The target is a DUF2007 domain-containing protein from Butyricicoccus pullicaecorum. Its site spans one face of a helix, the neighboring beta strands and nearby loops.

Target sequence: MLFDKREVFVSYSERDLYQMQHALEQAGIDYVIRQKDIRPHGGARMRWGGNQDAAIEYRILVDKKDEEQARHVIGRC

The binder is a nanobody, numbered sequentially rather than by an antibody scheme, and starts as: QVQLQESGGGLVQPGGSLRLSCAASGTIDDINIMGWYRQAPGKERELVASIFDEDRTFYAESVEGRFTISRDNVKNTLYLQMNSLKPEDTAMYYCRDLTTNSWGQGTQVTVSS

Predicted complex (target, then binder):
């Protein structure tokens, strides 16, 4: 029987994600990160200025037993 | 399933350099989040560096400016260039695929006079 995963954080900011990784590591909470590329044309560049790097969506998932602690740790960041 | 194998560790003098490699095999997506971790004897494992989409990188403060994480997506290989090594960098170094939660076996780095 496998543990259910719970999503505790969603971001388009890799800097914020790294901050959450650090916080979860210090709390000893195991986690995985999933990403979804939502950029048009798979990231091909045809653009004039702007922040198109925000097209990757990152999610942090934890085991169900750690969900409450993980949300607490992430919320203090 | 991704399998990871580290190499490149060894004994080096303070101030020296090493380059660690982590070869990935199995089914690899183009965009995996990877990281290097280390664990010194008697200490907890710590995250040293992470690499994200489009090779954006982040580092622990203790290694900022000395270590560089990089990867070659054609060879499916993750690297950690370690410069200006200090005795405090002595540890077992592990690579991790944070998307699949896969870990390598580790490679020992020892910095000693």

All structures and outcomes here are computed rather than measured, so real binding may differ. In the starting design, the initial lead, CDR2 covers the target helix around Glu14 and Tyr18, while CDR1 and CDR3 meet the target from Asp30 to Gln35.

The first candidate puts leucine in place of Phe52 and glutamate in place of Asp53, both in CDR2. Phe52 rests against target Glu14, Leu17 and Tyr58, while Asp53 grazes target Ile56. The pair is predicted to destabilize the complex severely. No reliable binding geometry emerges, and neither mutation can be singled out.

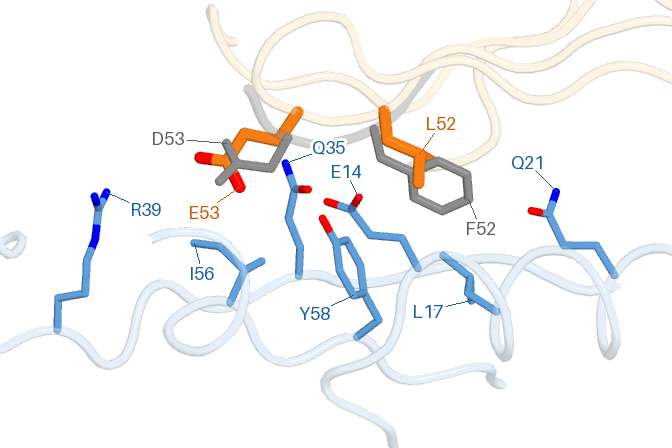
Leucine and glutamate (orange) in place of binder Phe52 and Asp53 (gray), with target Glu14, Leu17, Ile56 and Tyr58 (blue). Here and below, any dashes link polar atoms that lie close in one sampled model; only those that persist from model to model count as bonds in the text.

Threonine in place of Phe52 comes with valine in place of Arg56, a CDR2 residue salt-bridged to target Glu14. The predicted effect is negative. Thr52 only brushes target Tyr58, and Val56 touches Glu14 without pairing with its charge, so lost packing and lost attraction may both contribute.

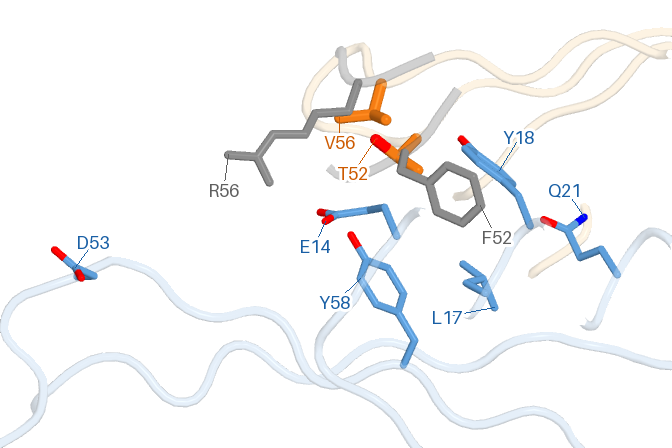
Threonine and valine in place of binder Phe52 and Arg56, with target Glu14, Leu17 and Tyr58.

Valine in place of Phe52, alone, exchanges the ring spanning the target's helix and strand for a short, branched side chain. This is predicted to impair binding. The binder's placement is uncertain, but hydrophobicity alone appears insufficient here.

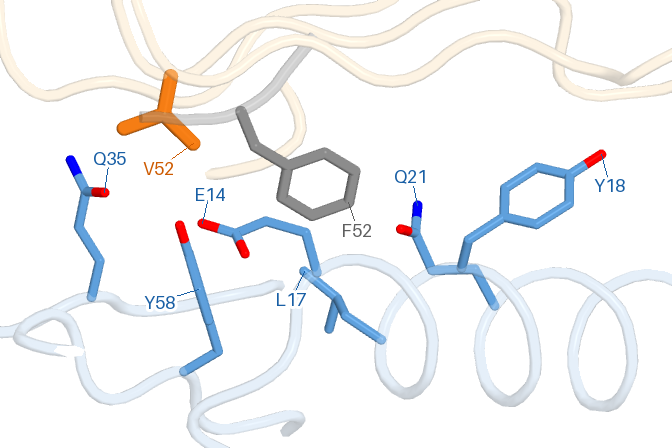
Valine in place of binder Phe52, with target Glu14, Leu17 and Tyr58.

In CDR3, phenylalanine goes in place of Leu98, which lies against target Tyr31 and hydrogen-bonds, backbone to backbone, with target Ile33. The mutation is computed to be favorable and enters the current lead. Phe98 keeps those interactions and also packs against target Ile33, while binder Asn32 gains contact with target Gln35. The broader ring probably covers this hydrophobic patch more fully.

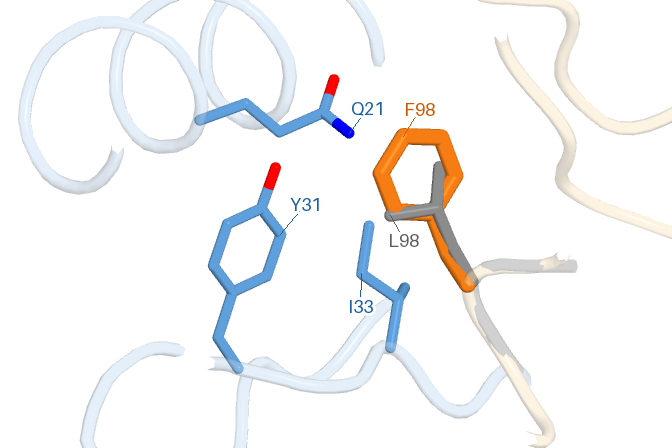
Phenylalanine in place of binder Leu98, with target Gln21, Tyr31 and Ile33.

The next candidate has histidine in place of Arg56, the partner of target Glu14, and glutamine in place of Phe98, which covers target Tyr31 and Ile33. It is predicted to be very harmful. With no dependable model of the complex, a weakened charge pair and a polar group on a hydrophobic patch are only possible causes.

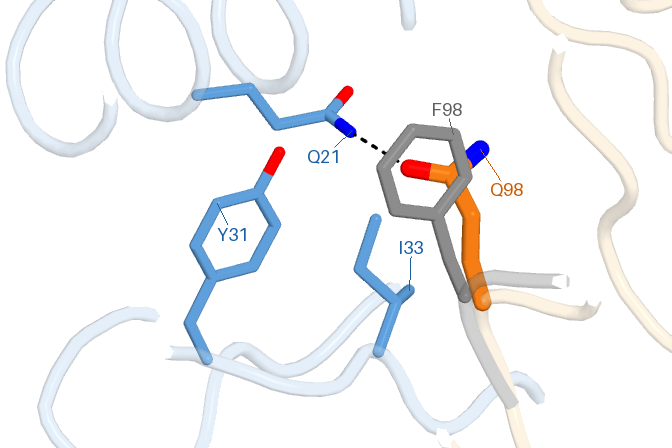
Glutamine in place of binder Phe98, with target Tyr31 and Ile33.

Asparagine in place of Phe58 changes a CDR2 ring that lies along target Glu14, Arg15 and Tyr18. The result is computed to be strongly unfavorable. Asn58 still touches Tyr18 and hydrogen-bonds to the Glu14 backbone, but binder Ser50 loses target Tyr18 and Gln21, and binder Thr99 loses its bond to target Ile33. In this lead, the ring may help seat the wider interface.

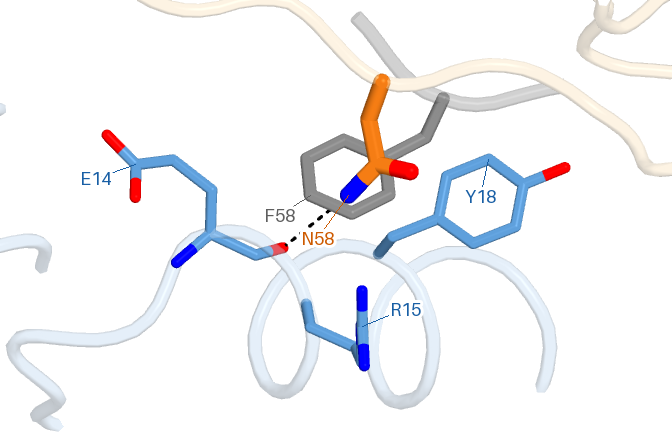
Asparagine in place of binder Phe58, with target Glu14, Arg15 and Tyr18.

Threonine in place of Phe58 and isoleucine in place of Phe98 alter the rings on the target's helix and its Tyr31 patch, respectively. Together they are predicted to impair binding greatly. The binder cannot be placed with confidence, so contacts offer no explanation.

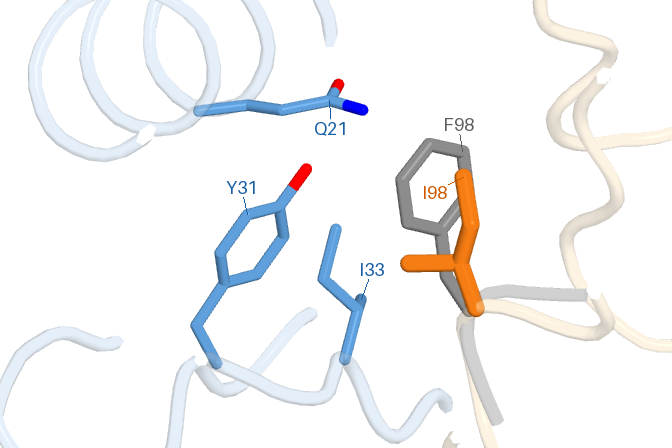
Isoleucine in place of binder Phe98, with target Tyr31 and Ile33.

Another candidate carries valine in place of Ile33 in CDR1 and tyrosine in place of Arg56. The isoleucine contacts the target's Ile33, Gln35 and Tyr58, and the arginine pairs with target Glu14. The predicted effect is strongly positive, making this the current lead. Val33 retains target Ile33 and Tyr58, and Tyr56 lies against Glu14. Binder Ile31 gains packing with target Gln35 and Asp37, and binder Asn32 trades packing for a hydrogen bond to Gln35. Meanwhile, binder Leu47 leaves target Tyr18, and binder Arg96 loses its salt bridge to target Glu25. The smaller valine may let CDR1 settle, or the new ring may fit better; their contributions cannot be separated.

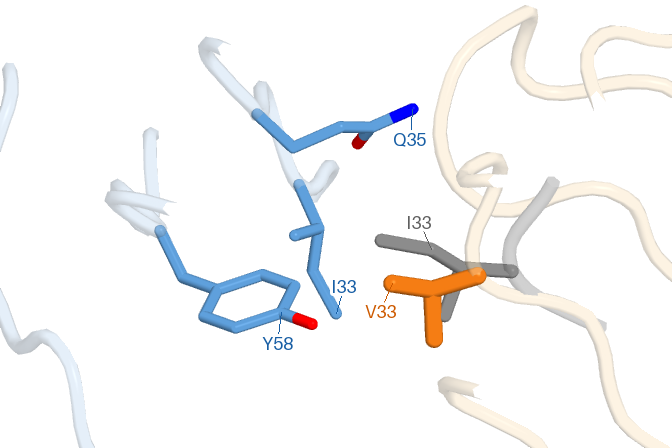
Valine in place of binder Ile33, with target Ile33, Gln35 and Tyr58.

Asparagine in place of Phe52 is paired with tyrosine in place of Phe58. Both old rings touch target Glu14 and Tyr18, among other residues. The combination is predicted to destabilize the complex markedly. Asn52 hydrogen-bonds to target Glu14, Tyr18 and Tyr58 but leaves Leu17, while the new tyrosine contacts target Tyr18 and His22. This suggests a shift along the helix, with polar bonds failing to repay lost packing.

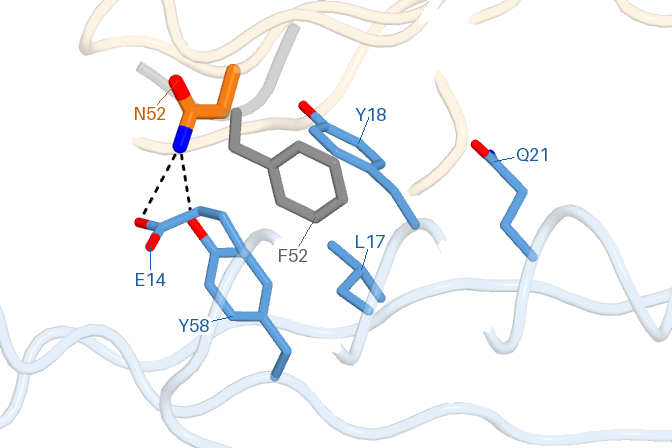
Asparagine in place of binder Phe52, with target Glu14, Leu17, Tyr18 and Tyr58.

Also in CDR2, valine goes in place of Ser50 and alanine in place of Asp53. The serine touches target Tyr18 and hydrogen-bonds to target Gln21, whereas the aspartate has no consistent partner. This candidate is predicted to improve binding and becomes the current lead. Val50 keeps Tyr18 without the Gln21 bond, and Ala53 packs against target Ile56 while its backbone bonds to target Tyr58. Binder Ile31 and Leu47 lose target Asp37 and Gln21, respectively. Removing a charge beside hydrophobic Ile56 plausibly helps, though neither mutation is tested alone.

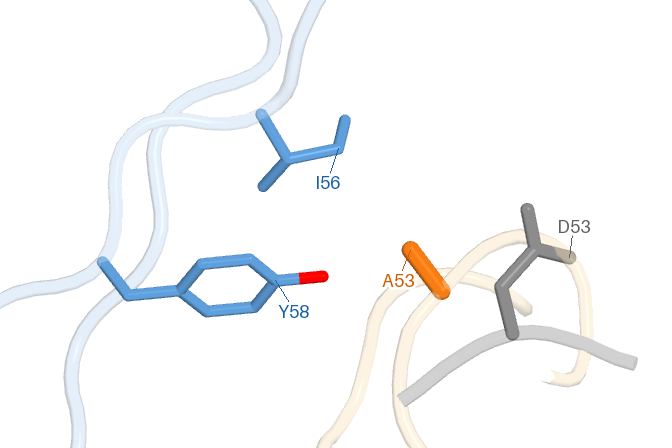
Alanine in place of binder Asp53, with target Ile56 and Tyr58.

Phenylalanine in place of Tyr56 removes the hydroxyl from the ring against target Glu14. The mutation is predicted to be harmless, but brings no gain and is not kept. Phe56 makes the same contact, suggesting that the hydroxyl adds little.

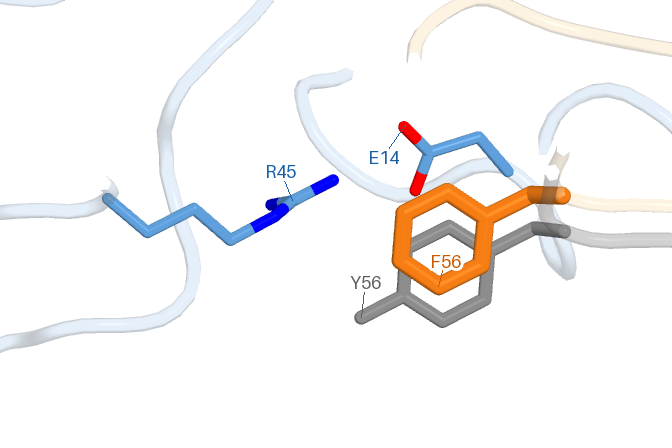
Phenylalanine in place of binder Tyr56, with target Glu14 and Arg45.

Proline in place of Phe52 accompanies asparagine in place of Glu54 in CDR2. The ring contacts target Glu14, Leu17, Tyr18 and Tyr58, and the glutamate forms a salt bridge with target Arg39. The predicted effect is roughly neutral, and the current lead stands. Pro52 keeps Glu14 and Tyr58, while Asn54 hydrogen-bonds to Glu14. Proline's rigidity or the new bond might offset the lost contacts.

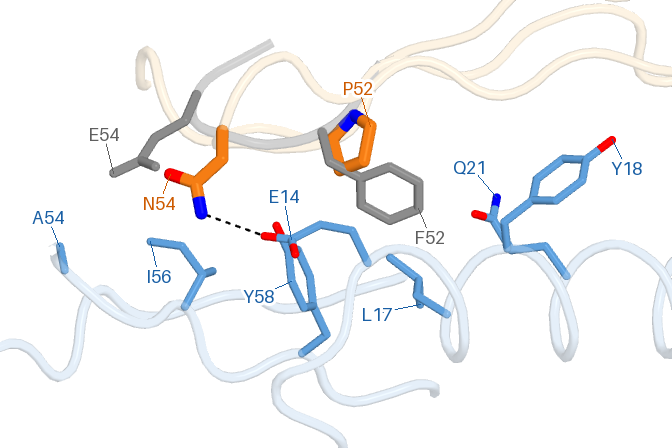
Proline and asparagine in place of binder Phe52 and Glu54, with target Glu14, Leu17, Tyr18 and Tyr58.

Tyrosine in place of Phe52 adds a hydroxyl to that same ring between helix and strand. Predicted binding is essentially unchanged, so phenylalanine stays. Tyr52 preserves the packing and reaches target Gln21 with a hydrogen bond, which may only repay the cost of taking the hydroxyl out of water.

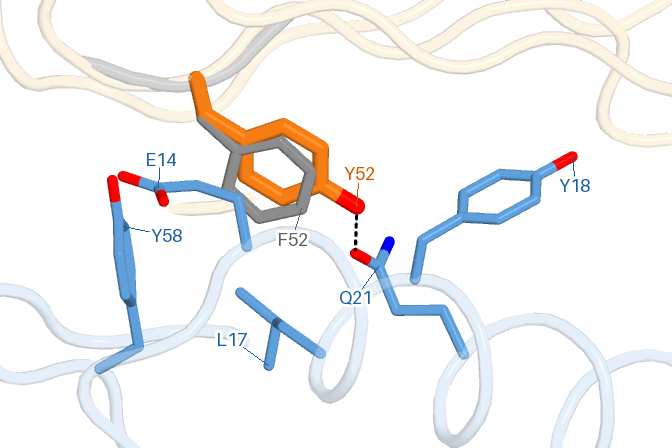
Tyrosine in place of binder Phe52, with target Leu17, Tyr18, Gln21 and Tyr58.

Methionine in place of Val33 lengthens the CDR1 side chain resting on target Ile33 and Tyr58. It is computed to be unfavorable. Met33 reaches target Leu17 and Gln21 and gains a backbone bond to target Gln35, but leaves Tyr58. Binder Asn32 and Thr99 lose interactions with Gln35, and binder Ala53 loses its bond to Tyr58. The longer chain probably displaces its neighbors.

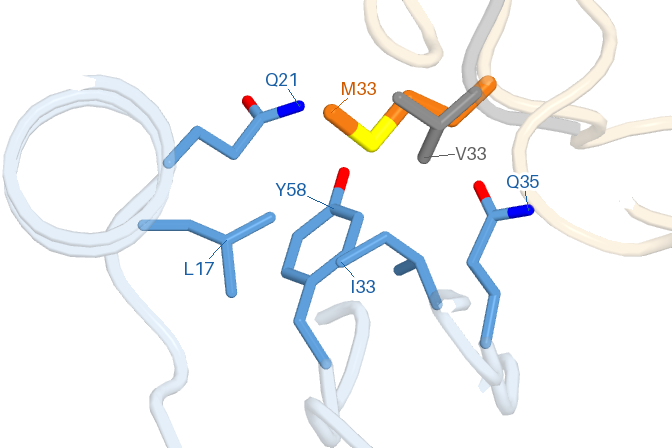
Methionine in place of binder Val33, with target Leu17, Gln21, Ile33, Gln35 and Tyr58.

Next come phenylalanine in place of Glu54, the partner of target Arg39, and asparagine in place of Tyr59, a CDR2 residue whose backbone bonds to target Tyr18. The pair is computed to be neutral and is not carried forward. Phe54 lies against target Arg39 and Ile56, Asn59 keeps the backbone bond, and binder Val50 gains target Gln21. Packing may substitute for the salt bridge.

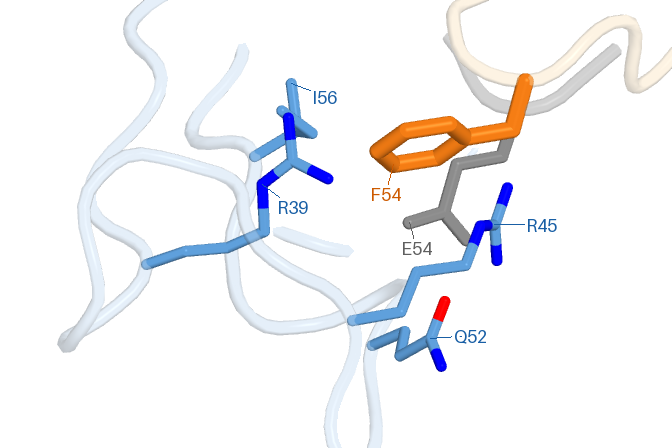
Phenylalanine in place of binder Glu54, with target Arg39 and Ile56.

Aspartate in place of Phe58 puts a charge where the ring meets target Glu14, Arg15 and Tyr18. Little change in binding is predicted, and the current lead remains. Asp58 touches only Tyr18. The contacts do not explain why this is tolerated when asparagine is not, though the two are tested in different leads.

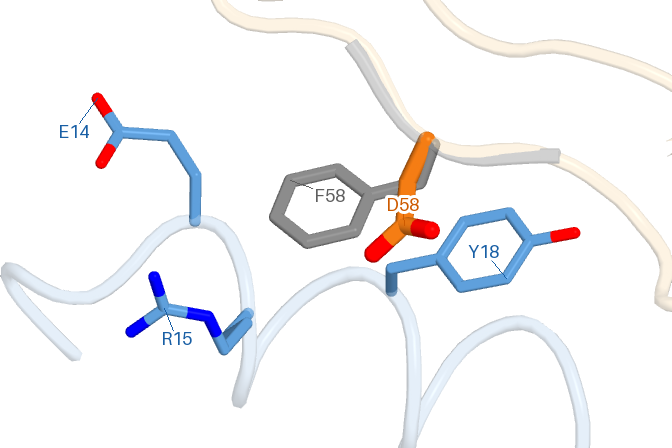
Aspartate in place of binder Phe58, with target Glu14, Arg15 and Tyr18.

Histidine in place of Tyr56, which leans on target Glu14, is combined with tryptophan in place of Tyr59, bonded through its backbone to target Tyr18. The candidate is predicted to be neither helpful nor harmful and is not adopted. His56 both touches and hydrogen-bonds to Glu14. Trp59 preserves the backbone bond, which likely depends little on the side chain.

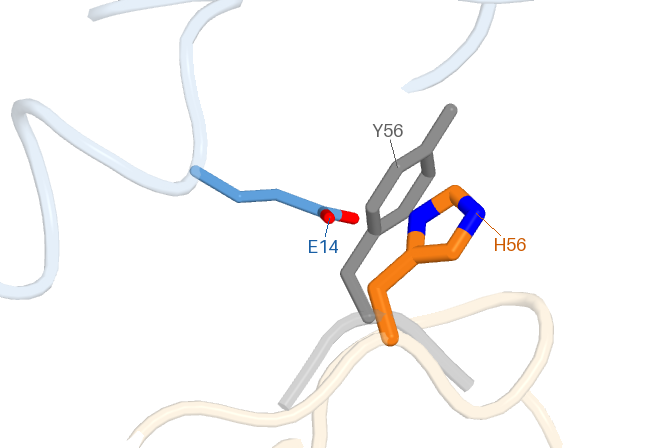
Histidine in place of binder Tyr56, with target Glu14.

The best design overall carries Val33, Val50, Ala53, Tyr56 and Phe98. Together these are predicted to improve binding greatly over the start, with a confidently modelled interface.

Final sequence: QVQLQESGGGLVQPGGSLRLSCAASGTIDDINVMGWYRQAPGKERELVAVIFAEDYTFYAESVEGRFTISRDNVKNTLYLQMNSLKPEDTAMYYCRDFTTNSWGQGTQVTVSS

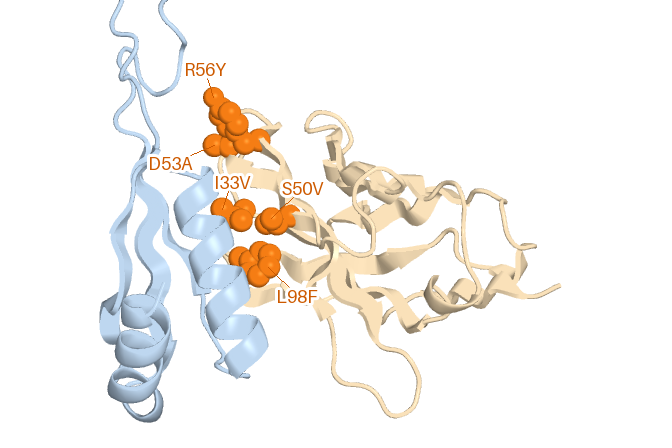
The final complex, with the target pale blue, the binder pale orange and side chains that differ from the start as orange spheres.

Along the target's strand, the predictions favor phenylalanine at binder position 98, covering target Tyr31 and Ile33; this is the only gain traced to a single mutation. They also favor compact valine at binder position 33, with binder Ile31, Asn32 and Thr99 gathered around target Gln35. Binder Tyr37 and Arg96 supply polar contacts to target Glu25 and Asp30, but are never varied.

In CDR2, the predictions favor small nonpolar residues at 50 and 53, tested only together, and a ring at 56 against target Glu14, where tyrosine, phenylalanine and histidine all appear acceptable. Binder position 52 suits phenylalanine or tyrosine, although proline is tolerated alongside Asn54. Phenylalanine is the best-supported choice at 58, despite aspartate's neutrality in the final lead, and positions 54 and 59 look permissive. The predictions argue against methionine at 33, valine at 52 and asparagine at 58. On the weaker evidence of paired mutations, they also discourage leucine or small polar residues at 52, threonine or tyrosine at 58, and glutamine or isoleucine at 98.